# Designing a minibinder against a Bradyrhizobium cofactor biosynthesis domain

The target is a dinitrogenase iron-molybdenum cofactor biosynthesis domain-containing protein from Bradyrhizobium, possibly just one domain of it.

Target sequence: MKIDSTTFGTITIDGKTYEHDVVVRLSGEIVKRKKKLSKKLHGTSHVLSEDEARFLFERGCDQVVIGSGQMGNVHLSPEAEAYFERKGCEVLLKPTPEAIQMFNRSRARRIGLFHVTC

The starting design is a helical minibinder of 91 residues: SSRDRARRFWRGRNYRRMIEQMAELLLDWLRRNGADYLARIMEREVRKQGRVDRDTLERIVEELIKEAGKGDDERSKKVRRFLKNFLDDLQ

Here is the predicted structure of the unmutated complex.
Amino acid sequence: MKIDSTTFGTITIDGKTYEHDVVVRLSGEIVKRKKKLSKKLHGTSHVLSEDEARFLFERGCDQVVIGSGQMGNVHLSPEAEAYFERKGCEVLLKPTPEAIQMFNRSRARRIGLFHVTC
Amino acid sequence: SSRDRARRFWRGRNYRRMIEQMAELLLDWLRRNGADYLARIMEREVRKQGRVDRDTLERIVEELIKEAGKGDDERSKKVRRFLKNFLDDLQ
């Protein structure tokens, strides 16, 4: 599977364009980001909560690639960072245009979270 | 606490800068996607308000959604979907 491109508000994966934030599971399944898990705790989806980190994580994951938006505004709460550390899951956080390149190049067992707007 | 750190971020310079970036990107998107009439409305409203904060931008986007109409053509659907998603990201 390949992440083809991203624009402001979109991400294209295996030729299909999504107009919302997405999660790429270990299996390659594409699901919608659950922004409310972060909004309810932090008042914004730009601060990733521990609850959202738990939603993202899958057993056997070595790496989570996070696209932080076109301007790089998403970051992890300390609790989300600690969660991934406890799980032994490396976090790679970059603006979404860079993050999709990292995801495609990675040979790790990785999941992805891609924020497609700001 | 993490809650306190999040509140400081959203009350500070970084939050204001992000909101301004969001406004600039929205305006560009409207021009590039065949919604120049909405871009002109947005420019007028921004000039009238004199500043861009979250509440102002939220009100402007709500007005743009109303002005986008109820057409069933693909462009109208695309514009309304984008604006609603933008509003969700803003809230």
């Amino acid at each position: 599977m390949k992440i083809d491109s991203t624009t402001f508000g979109t991400i294209t994966i295996d030729g299909k364009t999504y107009e919302h934030d997405v999660v790429v599971r270990l299996s390659g399944e594409i699901v919608k980001r659950k922004k409310k898990l972060s909004k309810k705790l932090h008042g914004t989806s730009h601060v990733l909560s521990e609850d959202e980190a738990r939603f993202l994580f899958e057993r056997g994951c070595d790496q989570v690639v996070i696209g932080s938006g076109q301007m790089g505004n998403v970051h992890l709460s300390p609790e989300a960072e600690a969660y991934f550390e406890r799980k032994g899951c490396e976090v790679l956080l970059k603006p979404t245009p860079e993050a999709i390149q990292m995801f495609n190049r990675s040979r790790a067992r990785r999941i992805g979270l891609f924020h497609v707007t700001c | 606490s993490s809650r306190d750190r999040a509140r400081r971020f959203w009350r500070g310079r970084n939050y204001r800068r992000m909101i301004e970036q969001m406004a600039e990107l929205l305006l560009d998107w409207l021009r590039r996607n065949g919604a120049d009439y909405l871009a002109r409305i947005m420019e007028r409203e921004v000039r009238k308000q004199g500043r861009v904060d979250r509440d102002t931008l939220e009100r402007i986007v709500e007005e743009l959604i109303k002005e986008a109409g109820k057409g069933d053509d693909e462009r109208s659907k695309k514009v309304r979907r984008f604006l609603k998603n933008f509003l969700d990201d803003l809230q």

The target's site is mostly loops, which carry Phe8, Glu19, Thr44, His46, Met71, Thr117 and Cys118, with Lys35 and Lys39 in a helical stretch. The binder faces it with helices 1, 2 and 5. All structures here are computed, as is every judgment that an edit strengthens, weakens or maintains binding. Edits always refer to the binder, and each variant is built from and compared with the best design so far.

## 1. F9Y and F82N

Binder Phe9, in helix 1, rests against target His75, and Phe82, in helix 5, against target Phe8. The variant is less likely to bind, by the model, and is dropped. The pose shifts, Tyr9 finds no stable partner, and Asn82 only grazes target Phe8 and Gly9. Losing nonpolar cover over Phe8 may be costly, though either edit could be responsible.

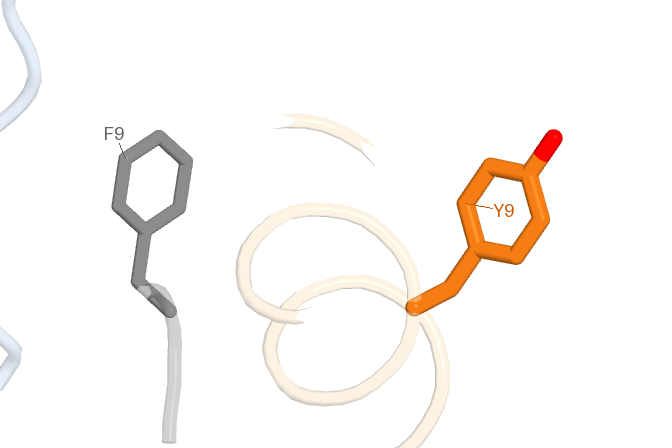
F9Y, with the old binder laid onto the new pose and no target residue near enough to draw; close-ups show old side chains in gray, new ones in orange and target residues in blue. Each close-up shows one of several predicted models, with close polar atoms joined by dashes; the description keeps to bonds found in a majority of the models.

## 2. Q21M, K78R and D89I

Binder Gln21, in helix 2, touches target Met71 and hydrogen-bonds to Asn73. In helix 5, Lys78 has no lasting contact, while Asp89 forms a salt bridge with target Lys35 and a hydrogen bond with Thr117. The model finds binding far less likely, so the starting design stays. No reliable pose emerges. Isoleucine cannot make the aspartate's polar bonds, a plausible cause among three simultaneous edits.

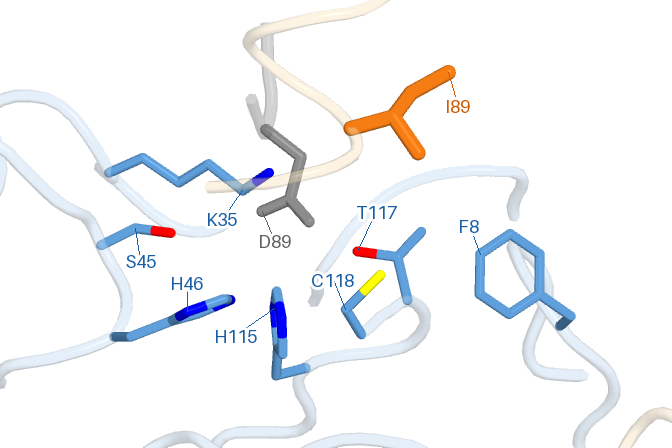
D89I, shown with target Phe8, Lys35, His46, Thr117 and nearby residues.

## 3. I19L

Binder Ile19, in helix 2, makes no consistent target contact. By the model, the variant is about as likely to bind, and it is not kept. Leu19 makes none either, as fits a conservative swap outside the interface.

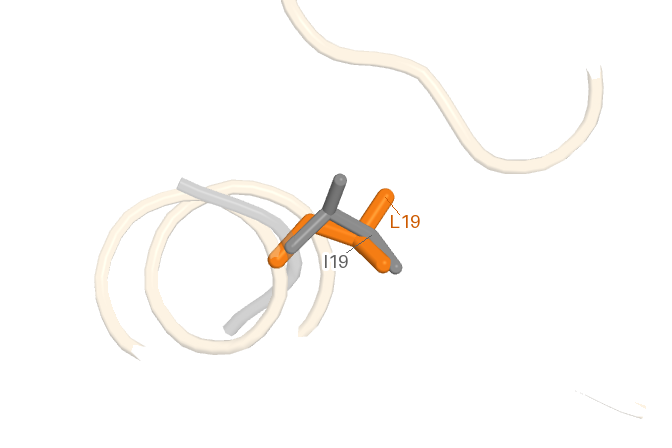
I19L, with no target residue near enough to draw.

## 4. S2R, F9Q and D89E

Binder Ser2, in helix 1, hydrogen-bonds to target Glu79, Phe9 lies on target His75, and Asp89 bonds to target Lys35 and Thr117. Binding becomes far less likely in the model, and the edits are discarded. Again there is no trustworthy pose. Glutamate keeps the charge but reaches farther, so geometry may matter at 89, although the lost ring at 9 or the new arginine could also explain the result.

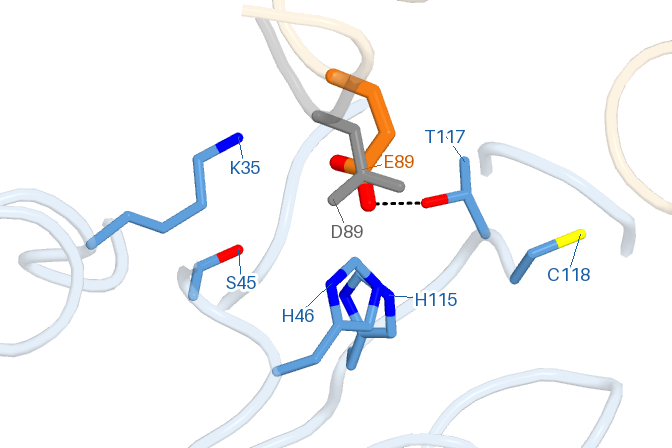
D89E, shown with target Lys35, His46, Thr117 and nearby residues.

## 5. Q91E

Gln91, the binder's last residue, just brushes target Lys39. This variant is more likely to bind, by the model, and becomes the best design so far. Glu91 lies against Lys39 and forms a salt bridge with it, while backbone hydrogen bonds link it to target Thr44, Ser45 and His46. A negative charge beside the lysine probably anchors the tail.

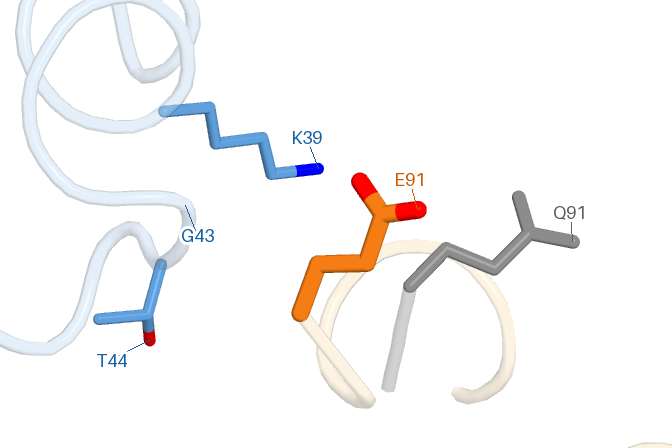
Q91E, shown with target Lys39, Gly43 and Thr44.

## 6. R17F, F82L and E91Q

Binder Arg17, in helix 2, has no regular partner, Phe82 covers target Phe8, and Glu91 holds target Lys39 and the loop after it. The model rates the variant more likely to bind, and all three edits carry forward.

Phe17 makes no steady contact, Leu82 still covers Phe8, and Gln91 gives up the tail's bonds. Elsewhere, binder Met22 reaches target Met71, and Phe86 reaches target Cys118. Binder Asp89 gains a hydrogen bond to the Cys118 backbone and no longer sits near the like charge of target Asp21. Better seating may outweigh the lost anchor, but no single edit can take credit.

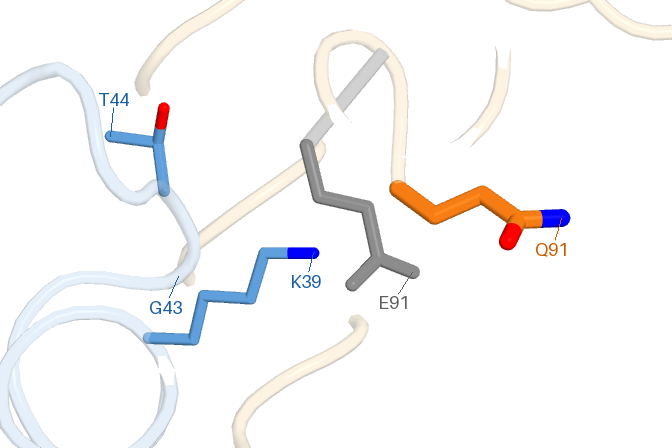
E91Q, shown with target Lys39, Gly43 and Thr44.

## 7. F9W, Q21S and D88L

Binder Phe9 now lies on target Thr44, His46 and Val47, and Gln21 on target Met71. Asp88, in helix 5, forms salt bridges with target Lys35 and Lys39. By the model, the variant is much less likely to bind, and it is set aside. Trp9 loses its contacts, Ser21 still touches Met71, and Leu88 keeps only a backbone hydrogen bond to Lys39. The missing charge and the displaced ring are both reasonable suspects.

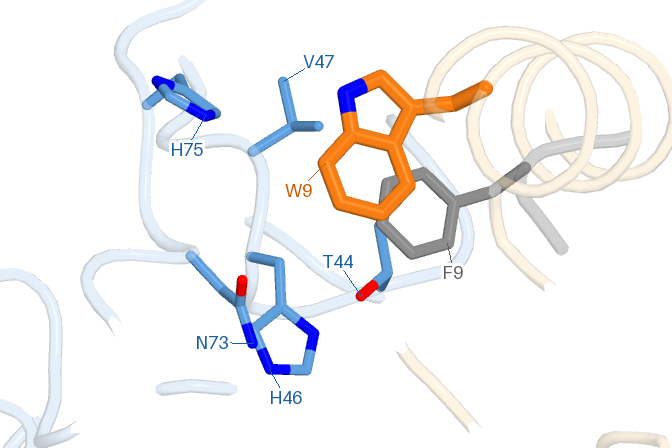
F9W, shown with target Thr44, His46, Val47, Asn73 and His75.

## 8. Y15N and L82W

Binder Tyr15, in helix 2, skims target His75, and Leu82 sits on target Phe8. The modelled likelihood of binding falls sharply, and neither edit stays. Asn15 has no stable contact. Trp82 still meets Phe8, but the pose shifts, and binder Met18, Met22 and Trp29 lose target Asn73, Met71 and Phe8, respectively. The bulky ring may pry helix 2 away, though Asn15 could contribute.

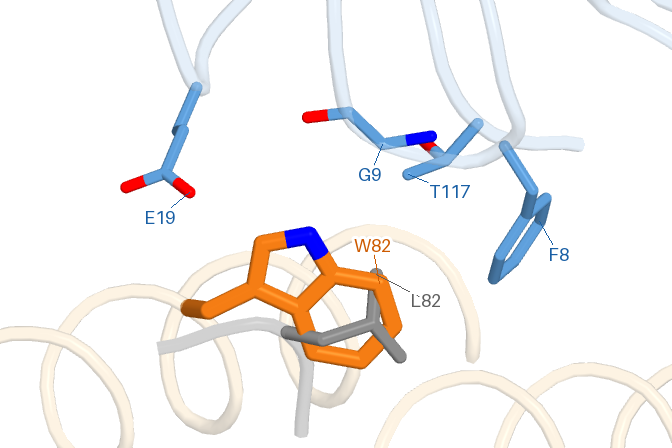
L82W, shown with target Phe8, Gly9, Glu19 and Thr117.

## 9. L82M and Q91E

Binder Leu82 contacts target Phe8, while Gln91 grazes target Lys39 and Gly43. This pair is far less likely to bind, by the model, and is dropped. Met82 stays on Phe8, but binder Phe86 loses target Cys118, and Glu91 does not recover the bonds it made in variant 5. The glutamate's benefit seems to depend on its surroundings. These small contact differences do not explain so large a loss.

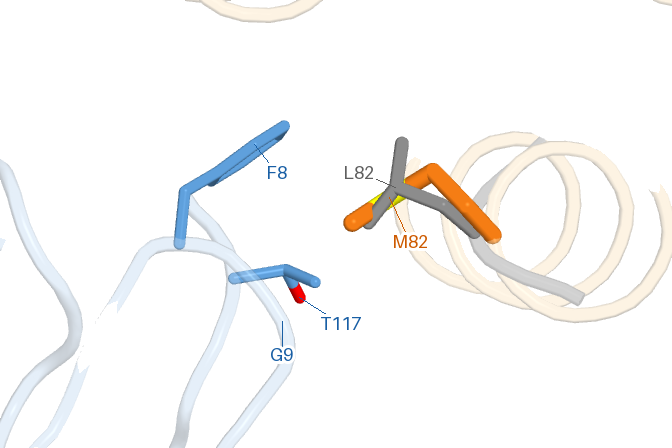
L82M, shown with target Phe8, Gly9 and Thr117.

## 10. F9Y

Binder Phe9 rests on target Thr44, His46 and Val47. The model sees essentially no change in the likelihood of binding, so phenylalanine stays. Tyr9 keeps Thr44 and Val47, suggesting that this patch tolerates an added hydroxyl.

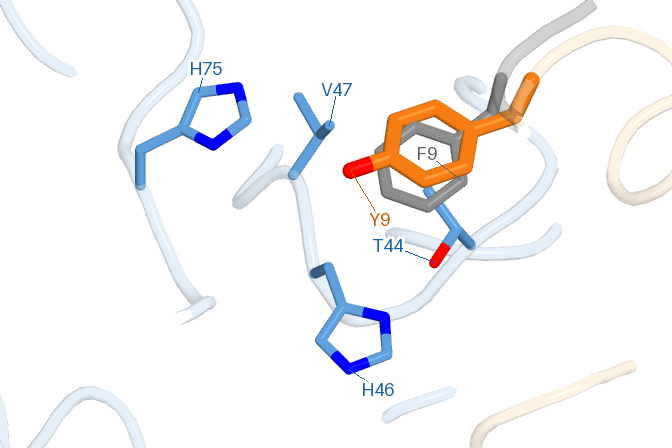
F9Y, shown with target Thr44, His46, Val47 and His75.

## 11. Y15N

Binder Tyr15 has only a glancing contact with target His75. The variant is less likely to bind, by the model, and is not kept. Asn15 has no steady partner, and farther off, binder Asp88 loses its backbone bond to target Lys39 and Asp89 its salt bridge to target Lys35. The tyrosine may help position the binder indirectly. The loss is smaller than in variant 8, suggesting that Trp82 added a cost there.

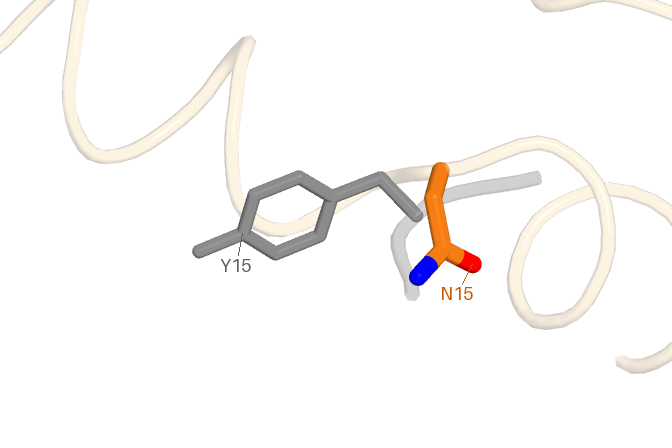
Y15N, with the old binder laid onto the new pose and no target residue near enough to draw.

## 12. Q21G and L25F

In helix 2, binder Gln21 touches target Met71, and Leu25 touches target Phe8 and Met71. Binding is more likely in the model, making this the best design so far. Gly21 hardly reaches Met71, while Phe25 spans target Phe8, Gln70, Met71 and Cys118. The broad ring probably fills this largely nonpolar patch better, and glycine, one turn away, may make room for it. Neither edit is tested alone.

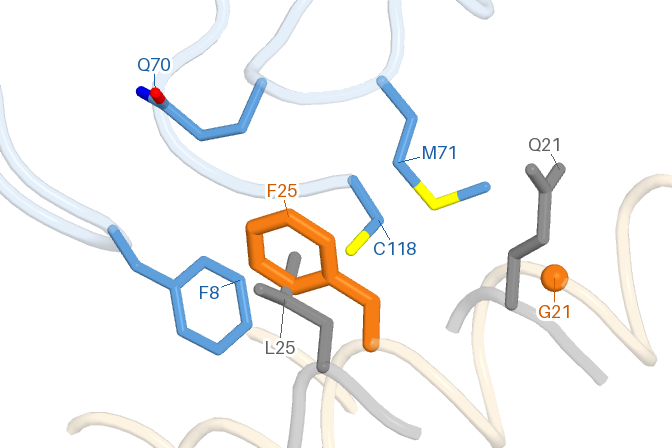
L25F and Q21G, shown with target Phe8, Gln70, Met71 and Cys118.

## 13. F9Y and N85L

Binder Phe9 lies on target Thr44 and Val47. Asn85, in helix 5, hydrogen-bonds to the backbone of target Glu19 and touches Thr117. The model makes this variant less likely to bind, so it is discarded. Tyr9 moves to target His42, Leu85 settles on target Gly9, and binder Asp89 loses its salt bridge to target Lys35. Since F9Y alone was neutral in an earlier design, the likelier cause is leucine's inability to replace the asparagine's hydrogen bond.

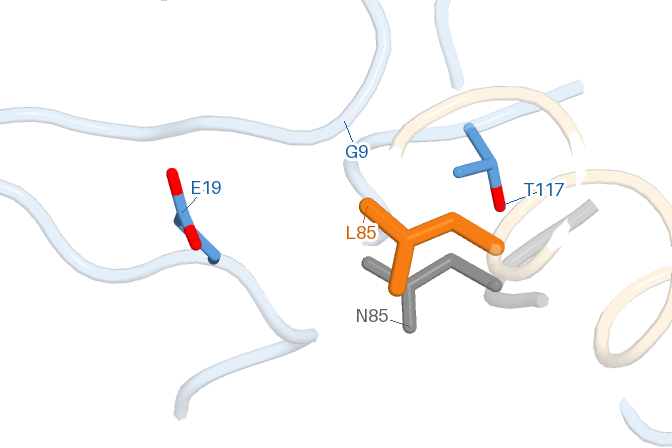
N85L, shown with target Gly9, Glu19 and Thr117.

## 14. F9Y, W29Y and N85L

Binder Phe9 and Asn85 start with the same partners as before, and Trp29, in helix 2, leans on target Phe8. By the model, binding is again less likely, and the edits are dropped. Tyr9 touches target His42, Val47, Ser77 and Pro78, Tyr29 leaves Phe8, and Leu85 lies on target Gly9. The salt bridge from binder Asp89 to target Lys35 again disappears. Extra helix 1 contacts apparently cannot repay these losses.

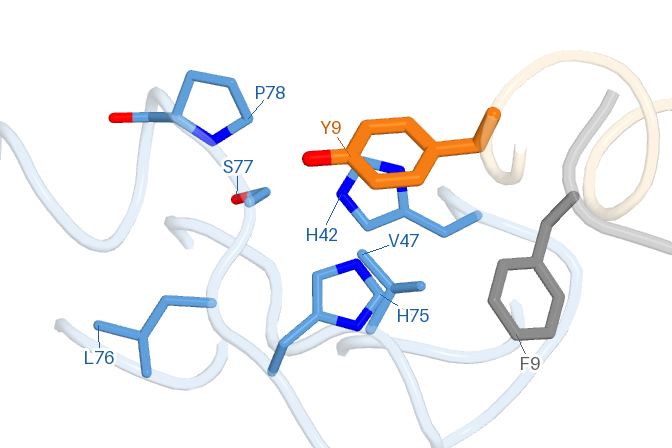
F9Y, with the old binder laid onto the new pose, shown with target His42, Val47, Ser77, Pro78 and nearby residues.

## 15. S2Q and L82N

Binder Ser2 now has no lasting contact, and Leu82 covers target Phe8. The variant is less likely to bind, by the model, and is not adopted. Gln2 brushes target Lys39. Asn82 touches Phe8 and hydrogen-bonds to its backbone, while binder Asp89 loses target His46. As in variant 1, a polar amide may be a poor cover for the aromatic ring.

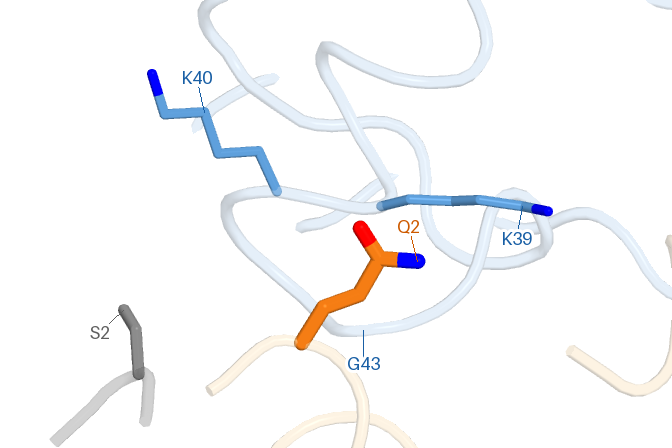
S2Q, with the old binder laid onto the new pose, shown with target Lys39, Lys40 and Gly43.

## 16. S2Q and G69A

Neither binder Ser2 nor Gly69, in helix 4, holds a target contact. The modelled likelihood of binding is about unchanged, and both original residues stay. Gln2 rests on target Glu79, and Ala69 remains off the interface. S2Q appears tolerated, which points toward L82N as the cause of the previous loss.

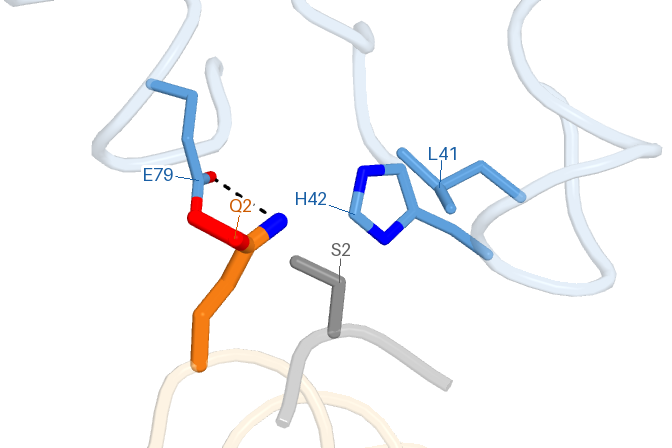
S2Q, with the old binder laid onto the new pose, shown with target Leu41, His42 and Glu79.

## 17. W29Y

Binder Trp29 leans on target Phe8. The model finds the variant about as likely to bind, so tryptophan remains. Tyr29 keeps the contact, suggesting that either ring serves and that this edit alone does not explain variant 14.

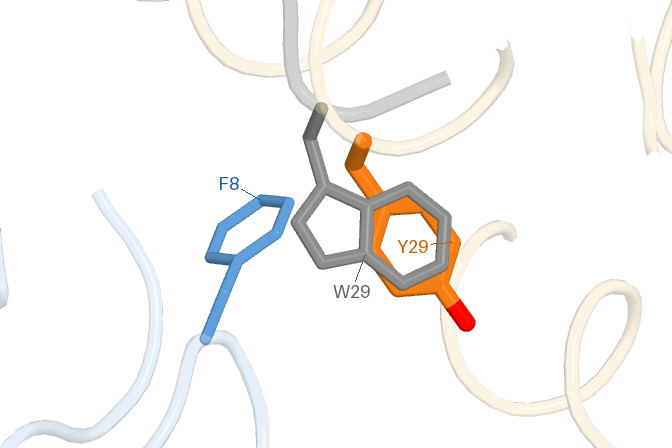
W29Y, shown with target Phe8.

## What this target wants from a binder

The best design overall is variant 12, which differs from the start by R17F, Q21G, L25F and F82L. By the model, it is far more likely to bind than the starting design, and its predicted interface is confident.

Final sequence: SSRDRARRFWRGRNYRFMIEGMAEFLLDWLRRNGADYLARIMEREVRKQGRVDRDTLERIVEELIKEAGKGDDERSKKVRRLLKNFLDDLQ

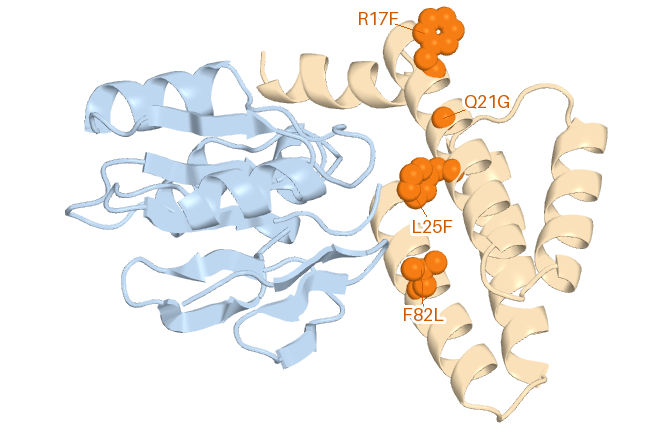
The final complex, with the target in pale blue, the binder in pale orange and side chains that differ from the start as orange spheres.

The predictions favor nonpolar cover over target Phe8, Met71 and Cys118, supplied by binder Met22, Phe25, Trp29, Leu82 and Phe86. They favor a ring at 25 paired with glycine at 21, tryptophan or tyrosine at 29, and leucine at 82. Alongside, binder Met18 lies on target His46 and Asn73, and phenylalanine or tyrosine at 9 can cover target Thr44 and Val47.

Along helix 5, the predictions favor polar partners: binder Arg81 and Asn85 for target Glu19, and aspartates at 88 and 89 for target Lys35 and Lys39. Glutamate at 91 helps in one setting but is dispensable.

Designs fare worse in the model with nonpolar residues at 85, 88 or 89, glutamate at 89, glutamine or tryptophan at 9, or asparagine, methionine or tryptophan at 82, although all of these come with other edits. The one loss traced to a single edit is Y15N, so the predictions favor keeping Tyr15 even though it scarcely meets the target.